Our target is a thioesterase-like protein from Alphaproteobacteria: MADMNDDGWFDSGRAVVRSDWIDYNGHMNVGYYVVAFDQATEAVCAHFGVGEAYRREANASMFVVEAHVTYDREVLEAAPLAFRSRIVDFDAKRFHLLHRMFHAEQGYLAATNELMCLHVDLAQRRSAPFPPVAMTKVQSLGEAHGRLAPTDGVGRSIRIRRR

We start from this 90-residue minibinder: SQHWRSGHLDIDAYRLILRNIERQLAELRRMRAEAEASGASGEEIARLDRLIAHLERSYARAKREMDELIEFPGPDELELGKEITEEYLS

Let's walk across the site. The binder's first helix lies against target residues Asn29 to Val35 and reaches Tyr24. Its second helix meets a polar patch around the target's Arg18, Asp20 and Asp23. Its third covers the target's hydrophobic strand residues Phe63, Val65, Met116 and Val120, with Glu66 and Arg125 nearby.

All the structures and binding effects here are computed, and none has been tested experimentally. Each mutant carries one replacement in the binder and is compared with the baseline, the best design so far.

We begin with Y88K. Tyr88, on the third helix, rests against the target's Val65, Glu66 and Met116 and hydrogen-bonds to Glu66. When we examine binding, the prediction is a loss relative to the baseline. Lysine only grazes Glu66, the binder shifts, and salt bridges to target Arg55 and Arg125 disappear. A complementary charge apparently cannot stand in for the ring's broad surface.

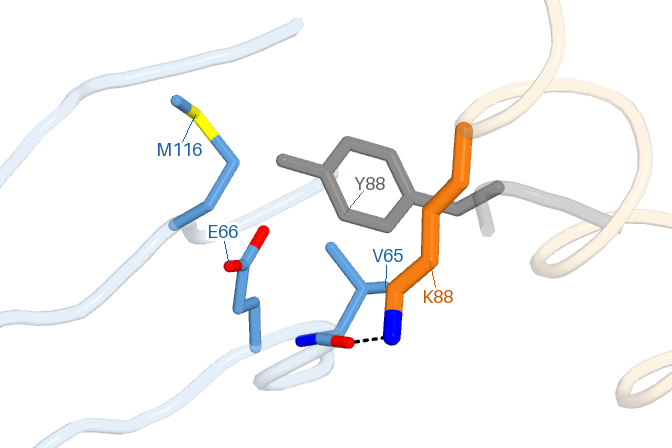
Y88K is shown with target Val65, Glu66 and Met116, with the old side chain gray, the new one orange and the target's residues blue. Each close-up shows one of several predicted models, with close polar atoms joined by dashes; the discussion ignores those that don't recur across predictions.

F72L changes a second-helix phenylalanine that leans on the target's Arg55. This mutant should bind about as well as the baseline. Leucine finds no lasting partner, while binder Ile84 picks up target Phe63. The ring's contact seems dispensable, but a tie leaves the baseline as it is.

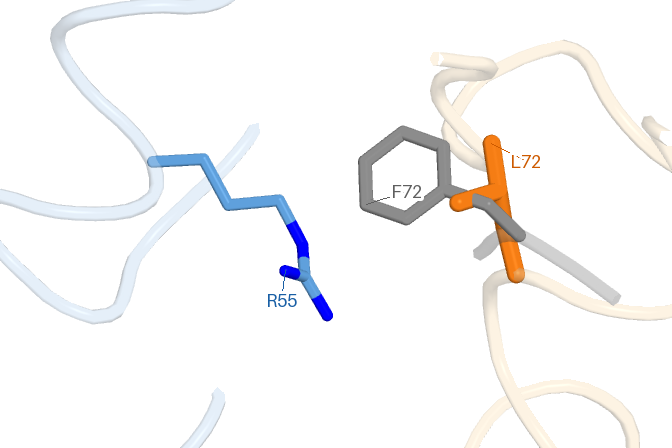
F72L is shown beside target Arg55.

Now take E77Y, on the third helix. Glu77 forms a salt bridge with the target's Arg55 and touches its Phe63. The binding outlook is likely positive. Tyrosine sits against target Ser61, Phe63 and Leu122 and hydrogen-bonds to Ser61, and binder Ile17 gains a backbone hydrogen bond to target Asn29. A ring with a polar tip probably suits this largely hydrophobic patch better than a carboxylate does. We carry E77Y forward.

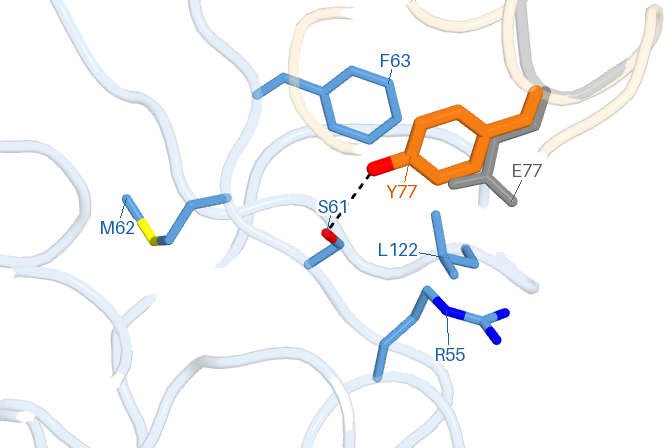
E77Y is shown among target Arg55, Ser61, Met62, Phe63 and Leu122.

L51M replaces a second-helix leucine that just brushes the target's Tyr24. Predicted affinity is essentially unchanged. Methionine makes fuller contact with Tyr24, but binder His54 loses its hydrogen bond to the backbone of target Ile22. The two effects may cancel, and we keep leucine.

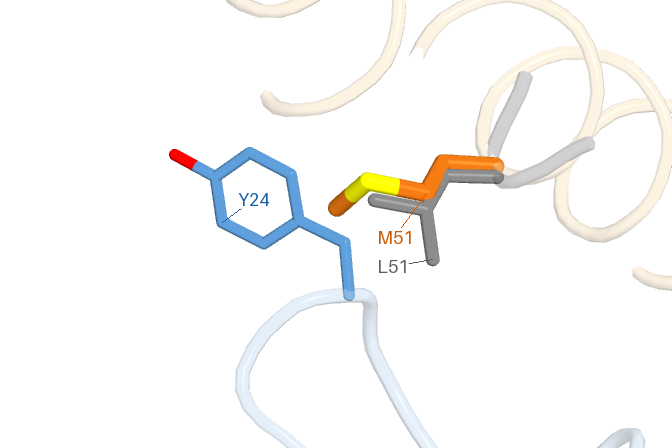
L51M is shown beside target Tyr24.

With D12E we move to the first helix, where Asp12 has no stable contact with the target. This mutant is expected to be about as effective a binder as the baseline. Glutamate finds no partner either, so the longer reach presumably adds nothing.

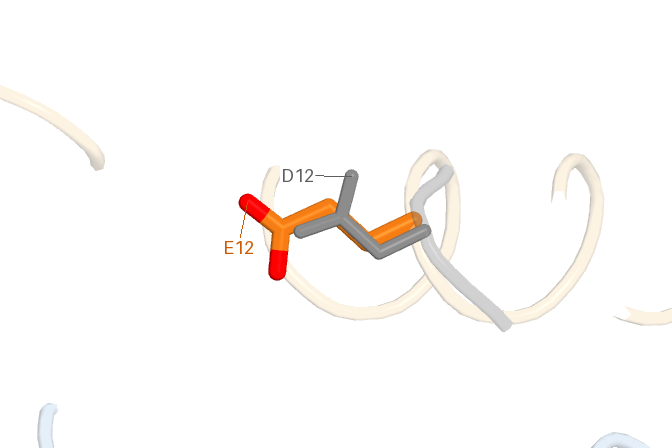
D12E is shown with no target residue near enough to draw.

On the same helix, L16F replaces a leucine that skims the target's Val30 and Gly31. For binding, the computed result is parity with the baseline. The ring settles against Val30, while binder Ile17 loses its backbone hydrogen bond to target Asn29, perhaps an even trade.

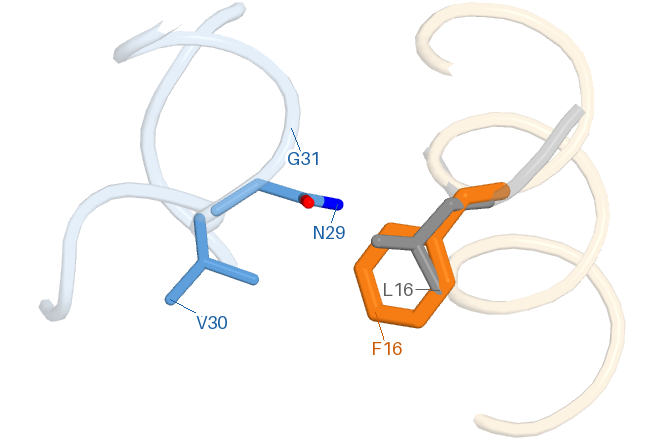
L16F is shown with target Asn29, Val30 and Gly31.

H3R sits in the binder's opening loop, where His3 makes glancing contact with target Asp38. The mutant should bind much as the baseline does. Arginine could in principle pair with that acid, but it makes no steady contact, possibly because the loop is mobile.

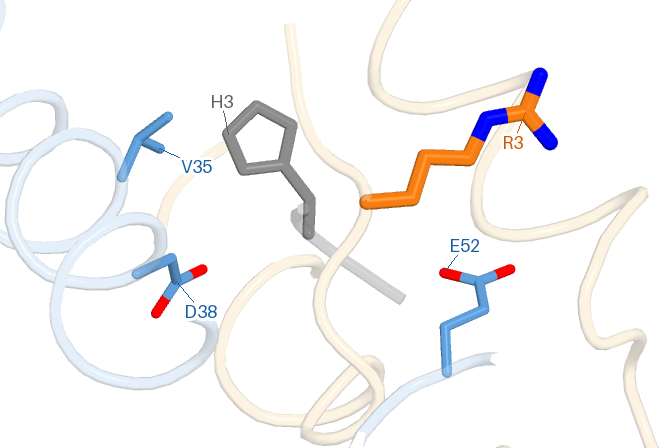
H3R is shown with target Val35, Asp38 and Glu52.

Next is S58R, on the second helix, where the small Ser58 lies against the target's Asp20. Here the predicted outlook for binding is strongly negative. Arginine still touches Asp20 and adds hydrogen bonds to the backbone of target Ser19 and Ile22. But look at the first helix: binder Gln24 loses its hydrogen bonds to target Asp23 and Tyr24, and binder Ile17 loses its bond to target Asn29. Making room for arginine seems to disturb much more than its new bonds repay.

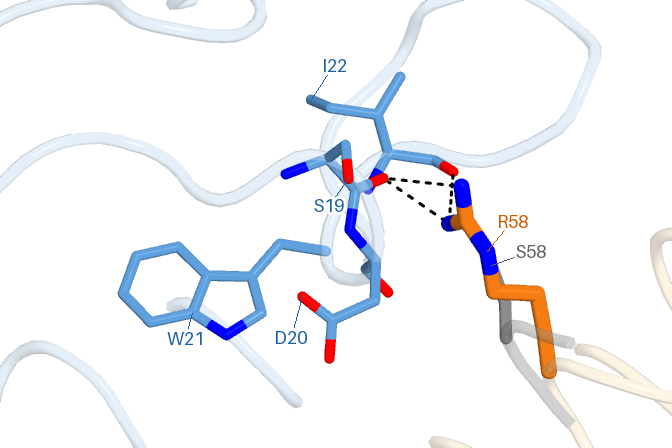
S58R is shown with target Ser19, Asp20, Trp21 and Ile22.

A13Y replaces a first-helix alanine that rests on the target's Val34. Modelled affinity after this replacement is reduced. Tyrosine still meets Val34, but binder Ile17 comes away from target Asn29, and binder Asn20 loses its hydrogen bond to that same residue. The bulky ring may be propping the helix off the surface.

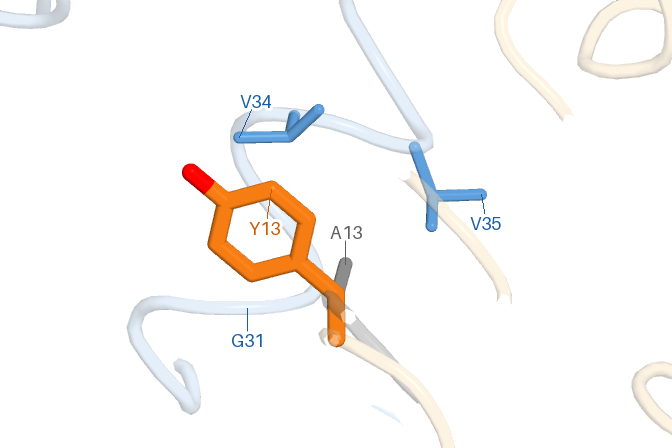
A13Y is shown with target Gly31, Val34 and Val35.

Back in the opening loop, Q2N shortens a glutamine that touches the target's Gln39. We expect a binder roughly equal to the baseline. Asparagine touches target Glu42 instead, and exchanging one polar neighbor for another appears to matter little.

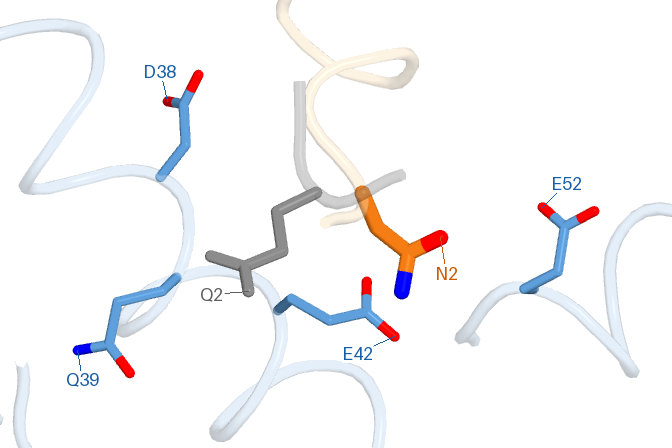
Q2N is shown with target Asp38, Gln39, Glu42 and Glu52.

D76N concerns a third-helix aspartate that forms a salt bridge with the target's Arg125. Comparing binding with the baseline gives a predicted loss. Asparagine hardly reaches Arg125, and binder Ile17 loses its backbone hydrogen bond to target Asn29. Since the two side chains are similar in size, the missing charge is the likely cause.

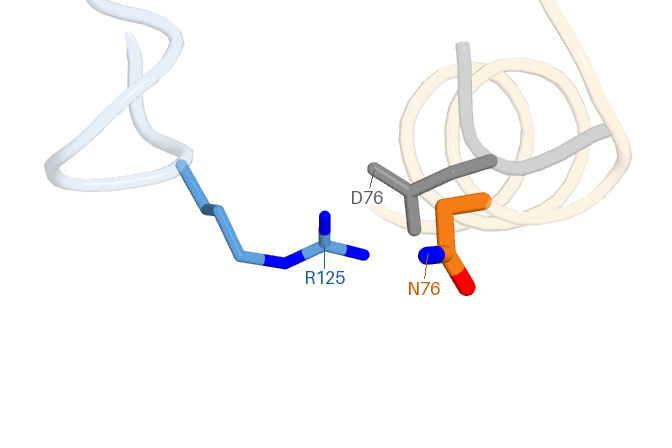
D76N is shown beside target Arg125.

One turn along, L80T replaces a leucine lying against the target's Phe63, Leu122 and Arg125. This mutant should bind about as avidly as the baseline. Threonine gives up Leu122, keeps the other two and hydrogen-bonds to Arg125, which loses its salt bridge with binder Asp76. The new bond may compensate, which would explain why losing that bridge is tolerated here.

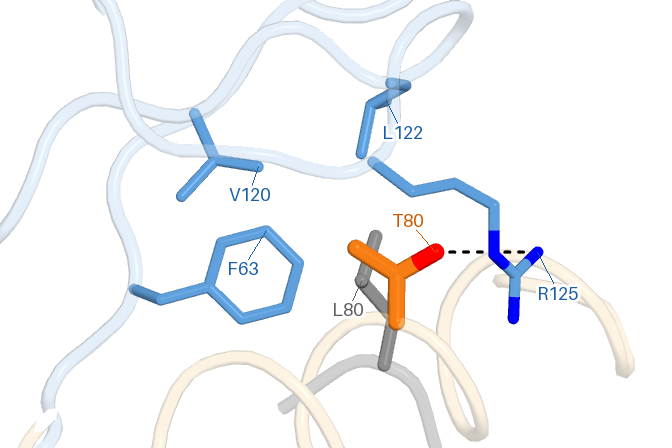
L80T is shown with target Phe63, Val120, Leu122 and Arg125.

Now consider P73Y, at the end of the second helix, where Pro73 has no regular partner on the target. The outlook for binding is a predicted gain. Tyrosine itself only brushes target Arg55. Farther off, binder Leu9 gains contact with target Val34 and Ala67, while binder Gln24 loses its hydrogen bond to the backbone of target Tyr24. The contacts don't clearly explain the gain, though removing proline may let the helices settle differently. P73Y joins E77Y in the baseline.

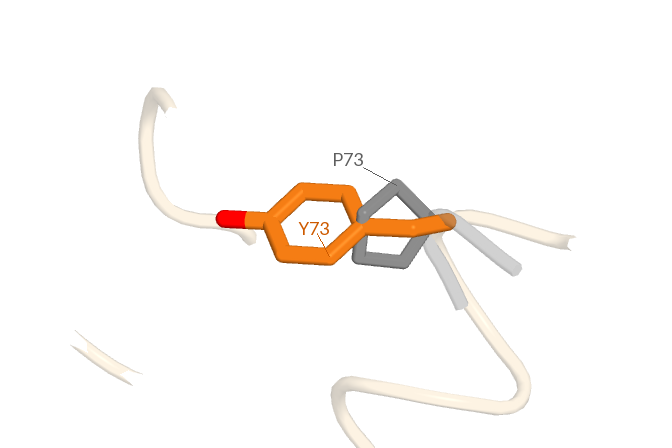
P73Y is shown with no target residue near enough to draw.

E65S replaces a second-helix glutamate that forms a salt bridge with the target's Arg18 and also sits near its Asp20. Computed affinity stays about the same. Serine has no persistent contact; binder Tyr14 gains target Tyr32, and binder Leu51 leaves target Tyr24. Plausibly, removing an attraction and a repulsion together comes out even.

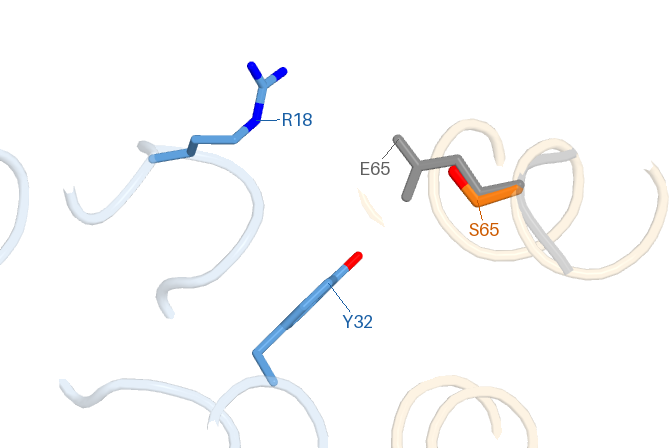
E65S is shown with target Arg18 and Tyr32.

I17L takes us to the first helix, where Ile17 fits against the target's Asn29, Gly31 and Tyr32. This mutant is predicted to be a far weaker binder than the baseline. Leucine keeps Asn29 and Tyr32 but misses Gly31. Binder Gln24 also loses its hydrogen bond to target Asp23, and binder Leu51 its contact with target Tyr24. The two side chains are isomers, so shape probably matters: branching near the backbone may fill the space over the glycine.

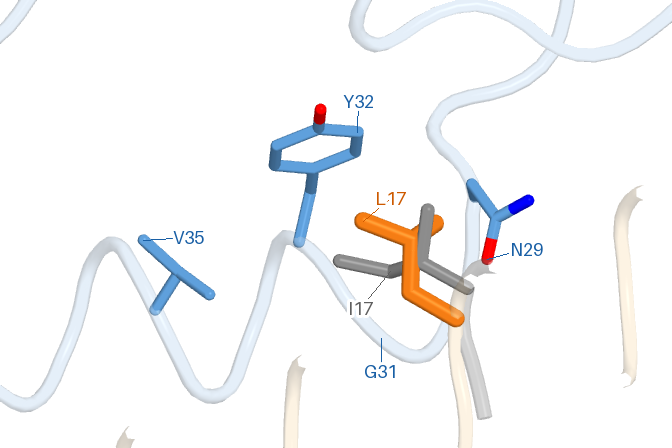
I17L is shown with target Asn29, Gly31, Tyr32 and Val35.

R61D reverses a charge on the second helix. Arg61 lies against the target's like-charged Arg18 and forms a salt bridge with its Asp20. The modelled result for binding is a loss against the baseline. Aspartate puts a negative charge near Asp20 without pairing with Arg18, and hydrogen bonds to target Ile22 and Asp23 go too. Turning attraction into repulsion probably outweighs the contacts gained elsewhere, including a salt bridge from binder Arg5 to target Glu42.

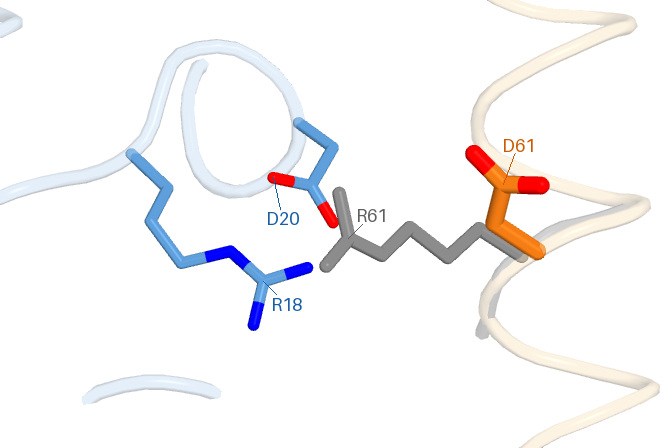
R61D is shown with target Arg18 and Asp20.

I84T replaces a third-helix isoleucine that rests on the target's Val120 and Arg126. The mutant should bind less avidly than the baseline. Threonine touches target Phe63 instead, and binder Leu9 and Leu51 lose target Ala67 and Tyr24, respectively. The smaller, more polar side chain presumably covers this surface less well.

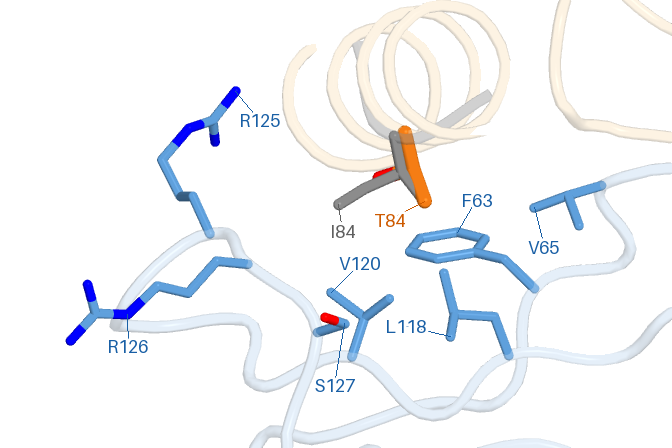
I84T is shown with target residues including Phe63, Val120 and Arg126.

So the best design carries E77Y and P73Y, and it is predicted to bind far better than the start, with a confidently modelled interface: SQHWRSGHLDIDAYRLILRNIERQLAELRRMRAEAEASGASGEEIARLDRLIAHLERSYARAKREMDELIEFYGPDYLELGKEITEEYLS

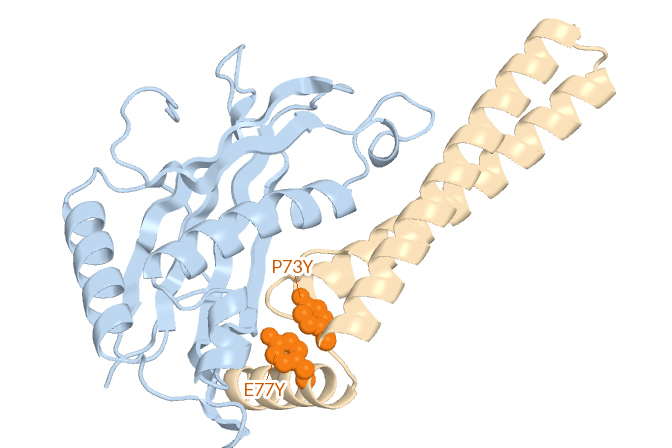
The whole final complex is shown with the target pale blue, the binder pale orange and the replaced side chains, Tyr73 and Tyr77, as orange spheres.

What, then, does this target want? Over its strands, the predictions favor substantial hydrophobic side chains: binder Tyr77 on target Phe63 and Leu122, binder Ile84 on target Val120, and binder Tyr88 on target Val65 and Met116, with both tyrosines also making hydrogen bonds. They favor tyrosine over proline at binder position 73 as well, for less certain reasons.

On the binder's first two helices, they favor a close fit, with isoleucine at 17 and small residues at 13 and 58, apparently preserving the hydrogen bonds around target Asp23 and Asn29. For charge, they favor binder Arg61 opposite target Asp20, and an acid at binder position 76 near target Arg125, although that salt bridge is not a steady feature of the final model.

The replacements tried at binder positions 2, 3, 12, 16, 51, 65, 72 and 80 make little predicted difference. The ones to avoid are lysine at 88, tyrosine at 13, asparagine at 76, aspartate at 61 and threonine at 84, and above all arginine at 58 and leucine at 17, where the predicted losses are largest.